The target, an inclusion body protein from Hypocreomycetidae: MTIYPSPRPHQYVSALRVEASDSKSFPPGACSDASPNMGSSDCNDGQDGDYTYVVKSFTSDPFQAITGLSIVITGSCDYPELGDIAKGAGGDYRYVITSQNLNLPTRIGDVQLWRSQDDSVSLSDVAAFGWDGISSDINHRRSGAYLYLVWKNVPA

The starting design, a 92-residue minibinder: NILKEVAKELEEKIKNPKKDIVSLKVKDGDNIYELEMRPPVKEGQTQFSVGLYADKGDDLGKKLIELKLEIKDKLENEAAKKIKDKELKAAQ

Structure prediction before any mutation:
């Protein structure tokens, strides 16, 4: 009999933050490229800026778990309390905003990157790899391949 | 008022989506704001994915972010209620 891994305790993402560095690093909890491209964890890859990483914090408390995230891209520093994914690259500021709706039966249990050369990545495309959601393109209005966040839902 | 028209159009597009992605461009003078939502595609999903692209982070851009989050919460609550009602019926 194949022993399945023990069910993991319910682990939820409690926050996303942006960490920036002048040198390559792999912060614990950083999102990595879950797409078949197996690309860089650096969200500024190819953009000539700081190395930036979207970093997860975790919790076992479903009341502290996020249930959604949004990408906001704007021409001014409107969210100074948030890290700029585009730090050092010039152009627009790029933020990830999280949200919590405790009425939902699920929480976000994992978040990763998804890179694509194709501007038409759908939910169905990432669902084929087991993902439940996909963000807007972090690279909107800048050069390079398309960059998304994907996430997986778990029961609350 | 521009916020009310945006809310109406976005909600109408979400109720009868033609694509995986629902998007709306809002033009105010020379500024263009782009709103994007992805309604759930799997049975039992209740989350909507949202995004906003803005030419500048001005008062309207911030209000559009707030509006889309409010609409997202509303739609997610409606979807969660449908699941709860289905579970209640199944428990009869």
């Amino acid at each position: 009999m194949t022993i399945y891994p023990s069910p993991r305790p319910h682990q939820y993402v409690s926050a996303l933050r942006v960490e920036a560095s002048d040198s390559k690093s792999f912060p614990p909890g950083a999102c990595s490229d879950a797409s078949p491209n197996m690309g860089s964890s650096d969200c500024n890859d190819g953009q000539d800026g700081d190395y930036t990483y979207v970093v997860k914090s975790f919790t076992s408390d479903p009341f502290q778990a996020i249930t959604g995230l949004s990408i906001v891209i704007t021409g001014s520093c409107d969210y100074p309390e948030l890290g700029d994914i585009a730090k050092g690259a010039g152009g627009d500021y790029r933020y990830v905003i999280t949200s919590q709706n405790l009425n939902l039966p699920t929480r976000i249990g994992d978040v990763q990157l998804w890179r694509s050369q194709d501007d038409s990545v759908s939910l169905s495309d990432v669902a084929a790899f087991g993902w439940d959601g996909i963000s807007s393109d972090i690279n909107h209005r800048r050069s390079g391949a398309y960059l998304y966040l994907v996430w997986k839902n778990v029961p609350a | 008022n521009i916020l009310k028209e945006v809310a109406k159009e976005l909600e109408e597009k979400i109720k009868n989506p033609k694509k995986d992605i629902v998007s709306l461009k809002v033009k105010d003078g020379d500024n263009i704001y782009e709103l994007e939502m992805r309604p759930p595609v799997k049975e039992g999903q209740t989350q909507f994915s949202v995004g906003l692209y803005a030419d500048k982070g001005d008062d309207l851009g911030k209000k559009l972010i707030e509006l889309k989050l409010e609409i997202k919460d509303k739609l997610e609550n409606e979807a969660a209620k449908k699941i709860k009602d289905k579970e209640l019926k199944a428990a009869q």

The site centred on a target strand, whose Ile71 and Ile73 paired backbone to backbone with the binder's third strand. On one side, the binder's second strand reached target Ile134, Ser136 and His140. On the other, its second helix lay along target Val72, Tyr79, Asn101 and Leu104. All structures here were predicted, and every effect on binding was a computational judgement of the interface, not a measurement.

Step 1 combined R38Q, A54G, D55E and N77Q. Binder Arg38 had hydrogen-bonded to the target backbone at Val121 and Ser135, Ala54 had paired with target Ile73, Asp55 had formed a salt bridge with target Arg141, and Asn77 had bonded to target Asn101 and Asn103. In silico, affinity fell sharply. The variant could not be placed reliably on the target, so no single mutation could be blamed. The starting design remained the template, the best design so far.

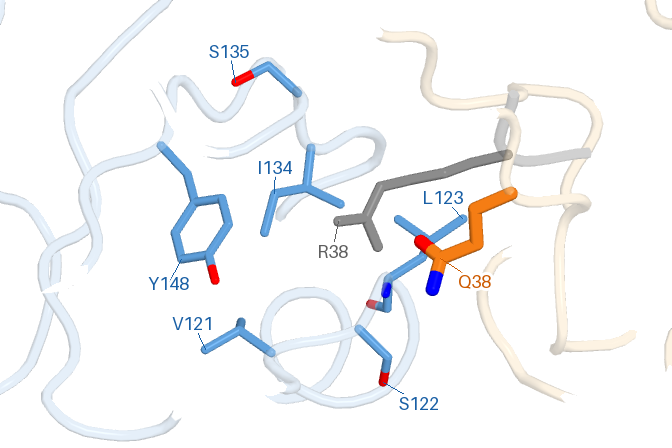
R38Q near target Val121, Ile134 and Ser135, with the old side chain gray, the new one orange and target residues blue. In every panel, a dashed line is a polar contact in that particular model; the discussion ignores those that don't recur across predictions.

Step 2 made K25T, I32T, L52F and I65L. The first two positions had no steady target contact, while binder Leu52 paired with the target strand and Ile65 rested on target Val72 and Tyr79. Predicted binding surpassed the template's, and all four were carried forward. Phe52 kept the pairing and, like Leu65, packed against target Val72. Better burial of that valine may have helped, though no mutation was tested alone.

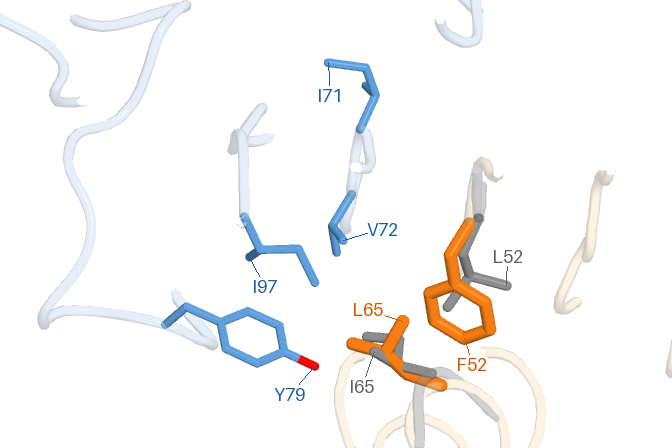
L52F and I65L with target Ile71, Val72, Tyr79 and Ile97.

Step 3 introduced I21K and K63Q, at positions that did not consistently touch the target. Modelled binding was enhanced, and this became the template. Neither new side chain engaged the target, and binder Glu36 merely traded its hydrogen bond to target Ser136 for packing, so the contacts did not explain the gain.

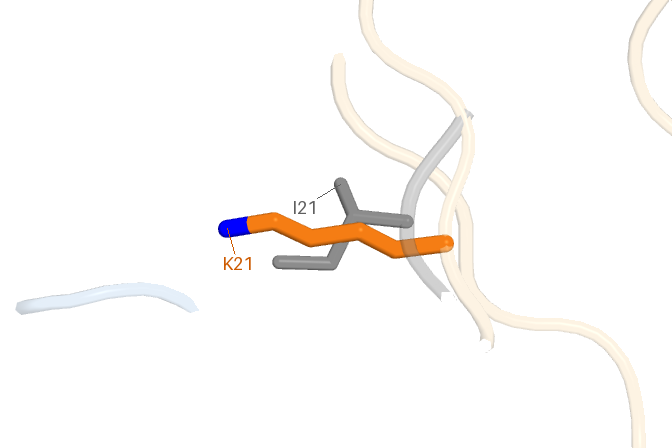
I21K, with no target residue near enough to draw.

Step 4 tried K19E, D20Q, E34H and G57Y. Binder Lys19 had grazed target Ser120, Asp20 had held target Ser122 and Leu123, Glu34 had engaged target His140 and Arg141, and the Gly57 backbone had bonded to target Asp78. Computed affinity dropped steeply. Tyr57 packed against target Thr74, Asp78 and Tyr79, but His34 made no steady contact and Gln20 lost a hydrogen bond. The added packing perhaps could not repay the lost polar interactions, including the salt bridge to target Arg141.

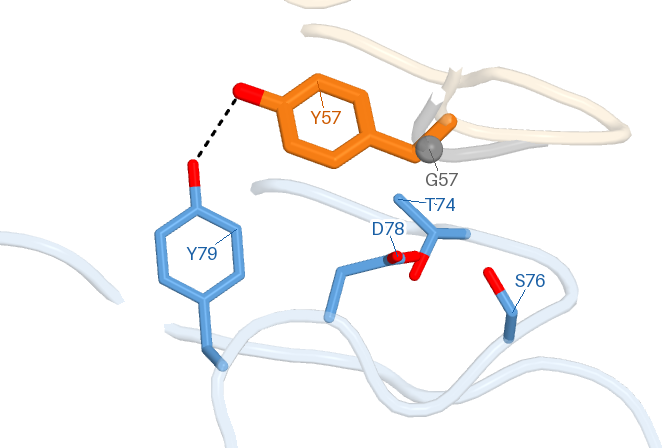
G57Y with target Thr74, Ser76, Asp78 and Tyr79.

Step 5 brought E36R, Q45M, A54F and L65Q. Binder Glu36 had lain against target Ser136, Gln45 near target Asp132 and Leu65 on target Val72, while Ala54 paired with target Ile73 and Gly75. Predicted binding trailed the template's by far. Phe54 reached target Val72 and Thr74 but lost the Gly75 pairing, and binder positions 52 and 65 stopped packing against that valine. A disturbed hydrophobic patch was one plausible cause.

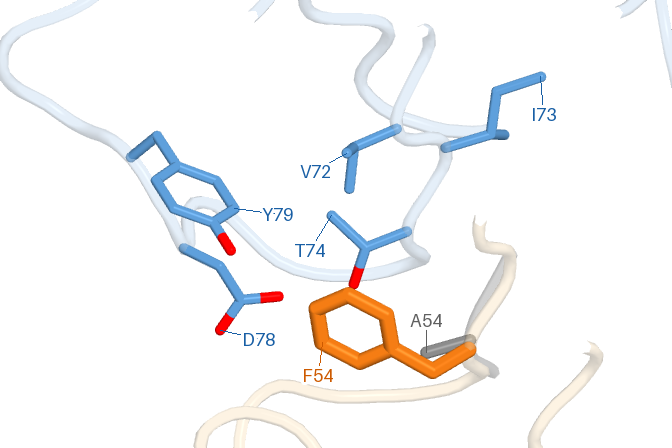
A54F with target Val72, Ile73 and Thr74.

Step 6, F52W with A54W, enlarged two residues that paired with the target strand. Modelled binding was reduced. Binder Trp52 kept the phenylalanine's contacts, while Trp54 spread over target Val72, Thr74, Asp78 and Tyr79 but lost its pairing with target Gly75. Strand geometry may have mattered more than added surface.

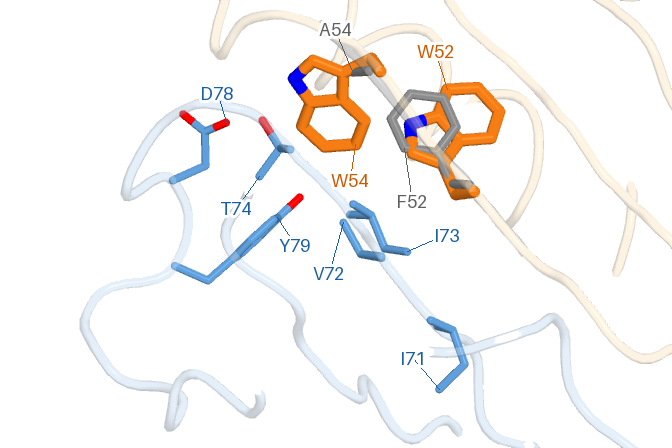
A54W and F52W with target Ile71 to Thr74, Asp78 and Tyr79.

Step 7 made D20N, Q45R, Q47L and A54L. Binder Asp20 had bonded to target Leu123, Gln45 had brushed target Asp132, Gln47 had bonded to target Thr67, Trp151 and Asn153, and Ala54 had joined the strand pairing. In silico, affinity declined. Leu47 only packed against target Asn153, and Leu54 lost the pairing with target Gly75. New hydrogen bonds from binder Asn20 apparently did not compensate.

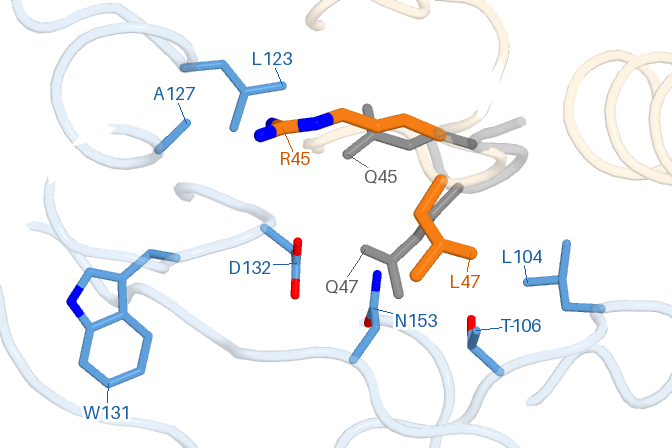
Q47L and Q45R with target Leu123, Trp131, Asp132 and Asn153.

Step 8 combined F52M and A54I in the paired strand with G57N and N77S. Binder Gly57 had contacted target Asp78, and Asn77 target Asn101 and Asn103. Predicted binding fell far behind the template's. The pairing survived, but Met52 no longer packed against target Val72, nor Ser77 against target Asn103. These modest losses did not fully explain so large a drop.

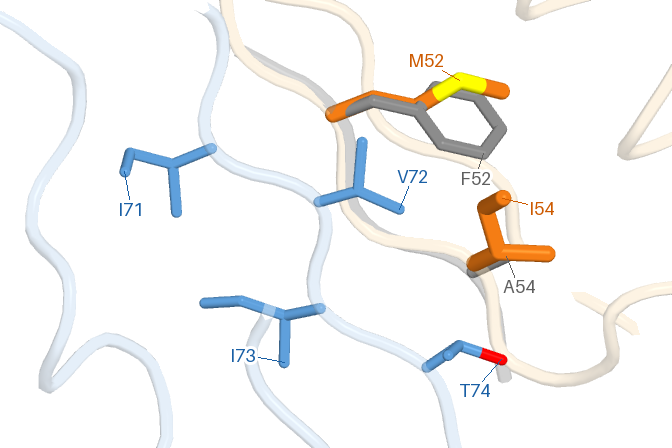
A54I and F52M along target Ile71 to Thr74.

Step 9 tried E34R, F52I, A54L and E76D. Besides the two strand residues, this replaced binder Glu34, the partner of target Arg141, and Glu76, which bonded to target Asn101. Computed binding was greatly reduced. Positions 52 and 54 stayed paired, but the salt bridge and the bond to target Asn101 disappeared. Placing an arginine near target Arg141 may also have added repulsion.

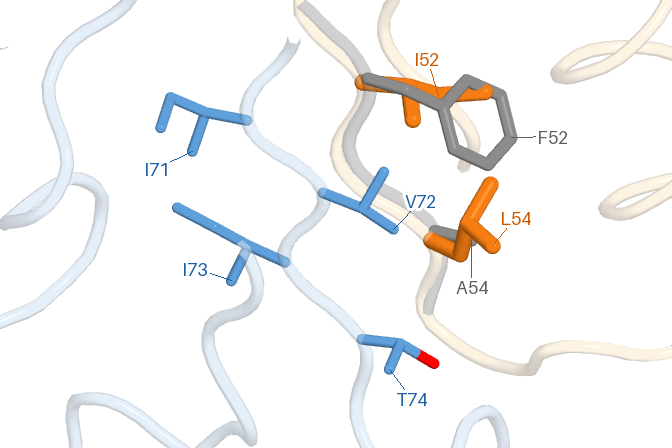
A54L and F52I along target Ile71 to Thr74.

Step 10 introduced P39I and K68A. Binder Pro39 had only skimmed target Leu123, and Lys68 target Ser70. In silico, affinity rose substantially, and both mutations entered the template. Neither new residue touched the target steadily, but binder Glu36 and Arg38 regained hydrogen bonds to target Ser136 and Ser135, and binder Thr46 shifted onto target Leu104. Removing the proline might have let the loop settle, although K68A could equally have contributed.

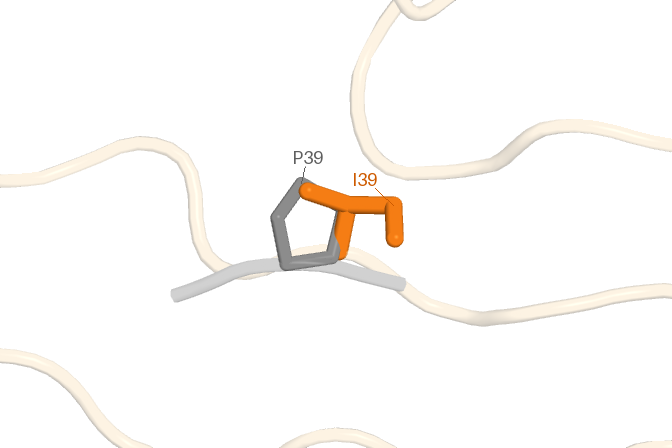
P39I, with no target residue within drawing range.

Step 11 paired A7G, away from the interface, with K19S, where the lysine grazed target Ser120. Predicted binding resembled that of the template, which was kept. Neither replacement made a steady contact, consistent with both positions being peripheral.

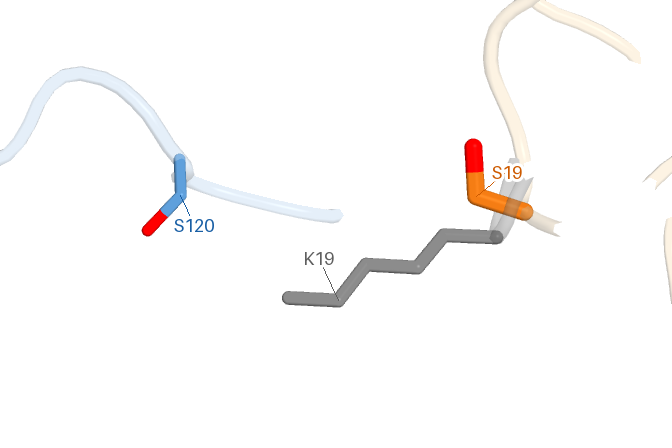
K19S with target Ser120.

Step 12 made E34Q and R38F. The glutamate had engaged target His140 and Arg141, and the arginine the target backbone at Val121 and Ser135. Modelled binding was weakened. Binder Gln34 scarcely reached target His140, and Phe38 lay against target Ile134 to Ser136 without hydrogen bonds. A neutral amide cannot form a salt bridge, nor a phenyl ring satisfy backbone carbonyls, so either change could have been responsible.

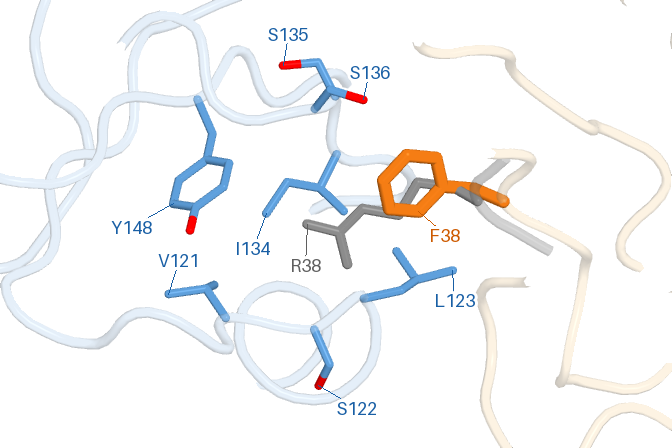
R38F with target Val121, Ile134, Ser135 and Ser136.

Step 13 tried E76N and E87W. Binder Glu76 had bonded to target Asn101 and leaned on target Leu104, whereas Glu87 had no steady partner. Computed affinity went down. Asn76 kept only the packing, and Trp87 stayed off the target. The shorter reach at 76 may have mattered, but an indirect effect of the tryptophan could not be excluded.

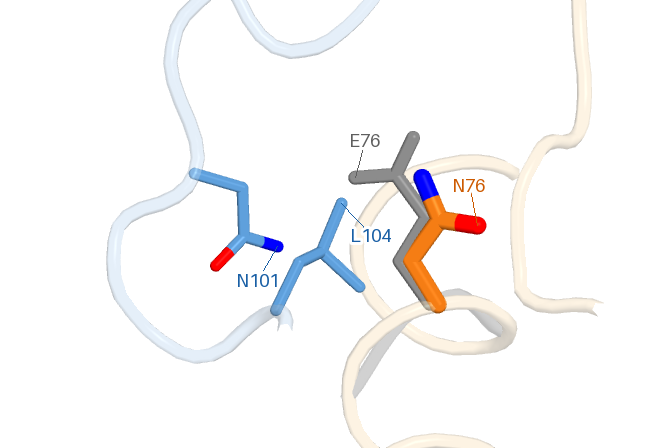
E76N with target Asn101 and Leu104.

Step 14 combined Q47S, S49K, L69M and E87T. Binder Gln47 had nestled among target Leu123, Asp132, Gly133 and Trp151, and Ser49 had bonded to the backbone of target Leu69. The binder's own Leu69 had touched target Ile97, with Glu87 outside the interface. Predicted binding trailed the template's badly. Ser47 packed less widely, Lys49 lost the serine's bond, Met69 left target Ile97, and binder Val50 stopped pairing with target Ile71. The long lysine possibly pried the strands apart there.

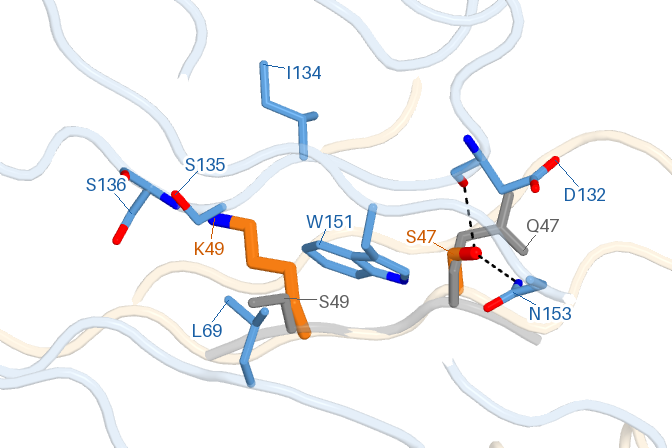
Q47S and S49K with target Leu69, Asp132, Ser135, Trp151 and Asn153.

Step 15 made F52V, at a position paired with target Ile71 and Ile73, and L88Y, at one without steady contact. Modelled binding was reduced. Binder Val52 kept the pairing, while binder Leu69 lost touch with target Ile97. The phenyl ring may have supported nearby packing, though its direct contacts offered no explanation.

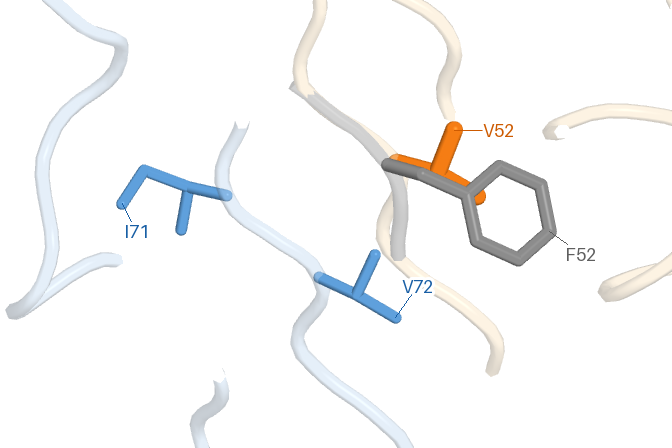
F52V with target Ile71 and Val72.

Step 16 joined F52M, at the same paired position, to E76V, which removed the carboxylate bonded to target Asn101. In silico, affinity decreased. Binder Met52 stayed paired, and Val76 packed against target Asn101 and Leu104 without a hydrogen bond. Loss of the ring was again a candidate, but the two effects could not be separated.

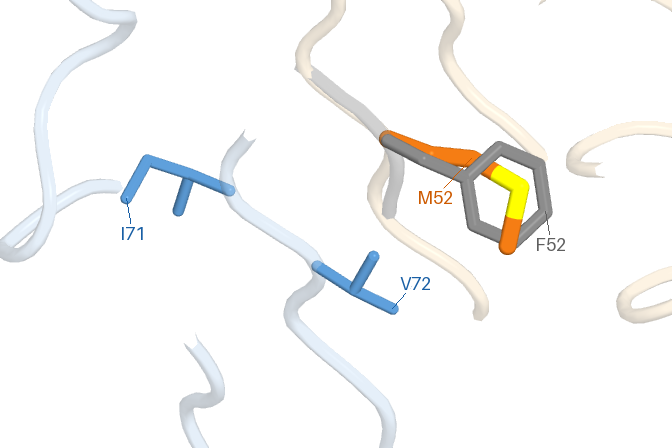
F52M with target Ile71 and Val72.

Step 17 tried A54S and E76T, where the alanine had paired with target Ile73 and Gly75 and the glutamate had met target Asn101 and Leu104. Predicted binding was about level with the template's, and neither mutation was kept. Binder Ser54 preserved the pairing, and Thr76 packed as valine had, also without the hydrogen bond. That bond therefore looked dispensable, unless the serine offset its loss.

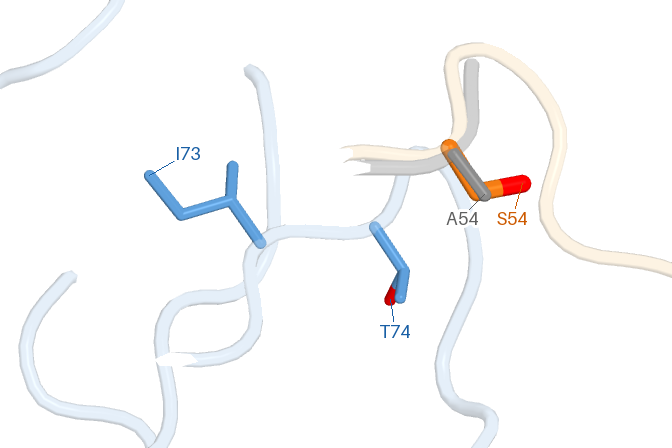
A54S with target Ile73 and Thr74.

The best design came from step 10 and carried I21K, K25T, I32T, P39I, L52F, K63Q, I65L and K68A. Its interface was modelled with confidence, and it was predicted to bind far better than the starting design.

Its sequence: NILKEVAKELEEKIKNPKKDKVSLTVKDGDNTYELEMRIPVKEGQTQFSVGFYADKGDDLGKQLLELALEIKDKLENEAAKKIKDKELKAAQ

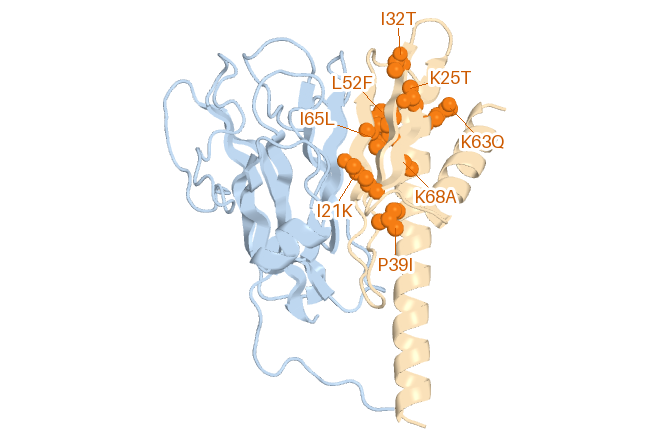
The final complex, with the target pale blue, the binder pale orange and side chains that differ from the start as orange spheres.

Overall, the predictions favored a binder whose positions 50, 52 and 54 paired with the backbone of target Ile71, Ile73 and Gly75, with phenylalanine at 52 and a small residue, alanine or serine, at 54. On one flank they favored an acid at 34 for target His140 and Arg141, arginine at 38 for the target backbone, glutamine at 47 against target Trp151, and a small polar residue at 49. On the other, leucines at 65 and 69 covered target Val72, Tyr79 and Ile97, and polar residues at 76 and 77 met target Asn101 and Asn103. Gains also came from pairs of mutations with little direct contact, notably P39I with K68A. Because mutations always came in groups, each preference remained an inference, but the predictions argued against bulk at 54, replacing Phe52, and giving up the charged side chains at 34 and 38, even in exchange for more packing.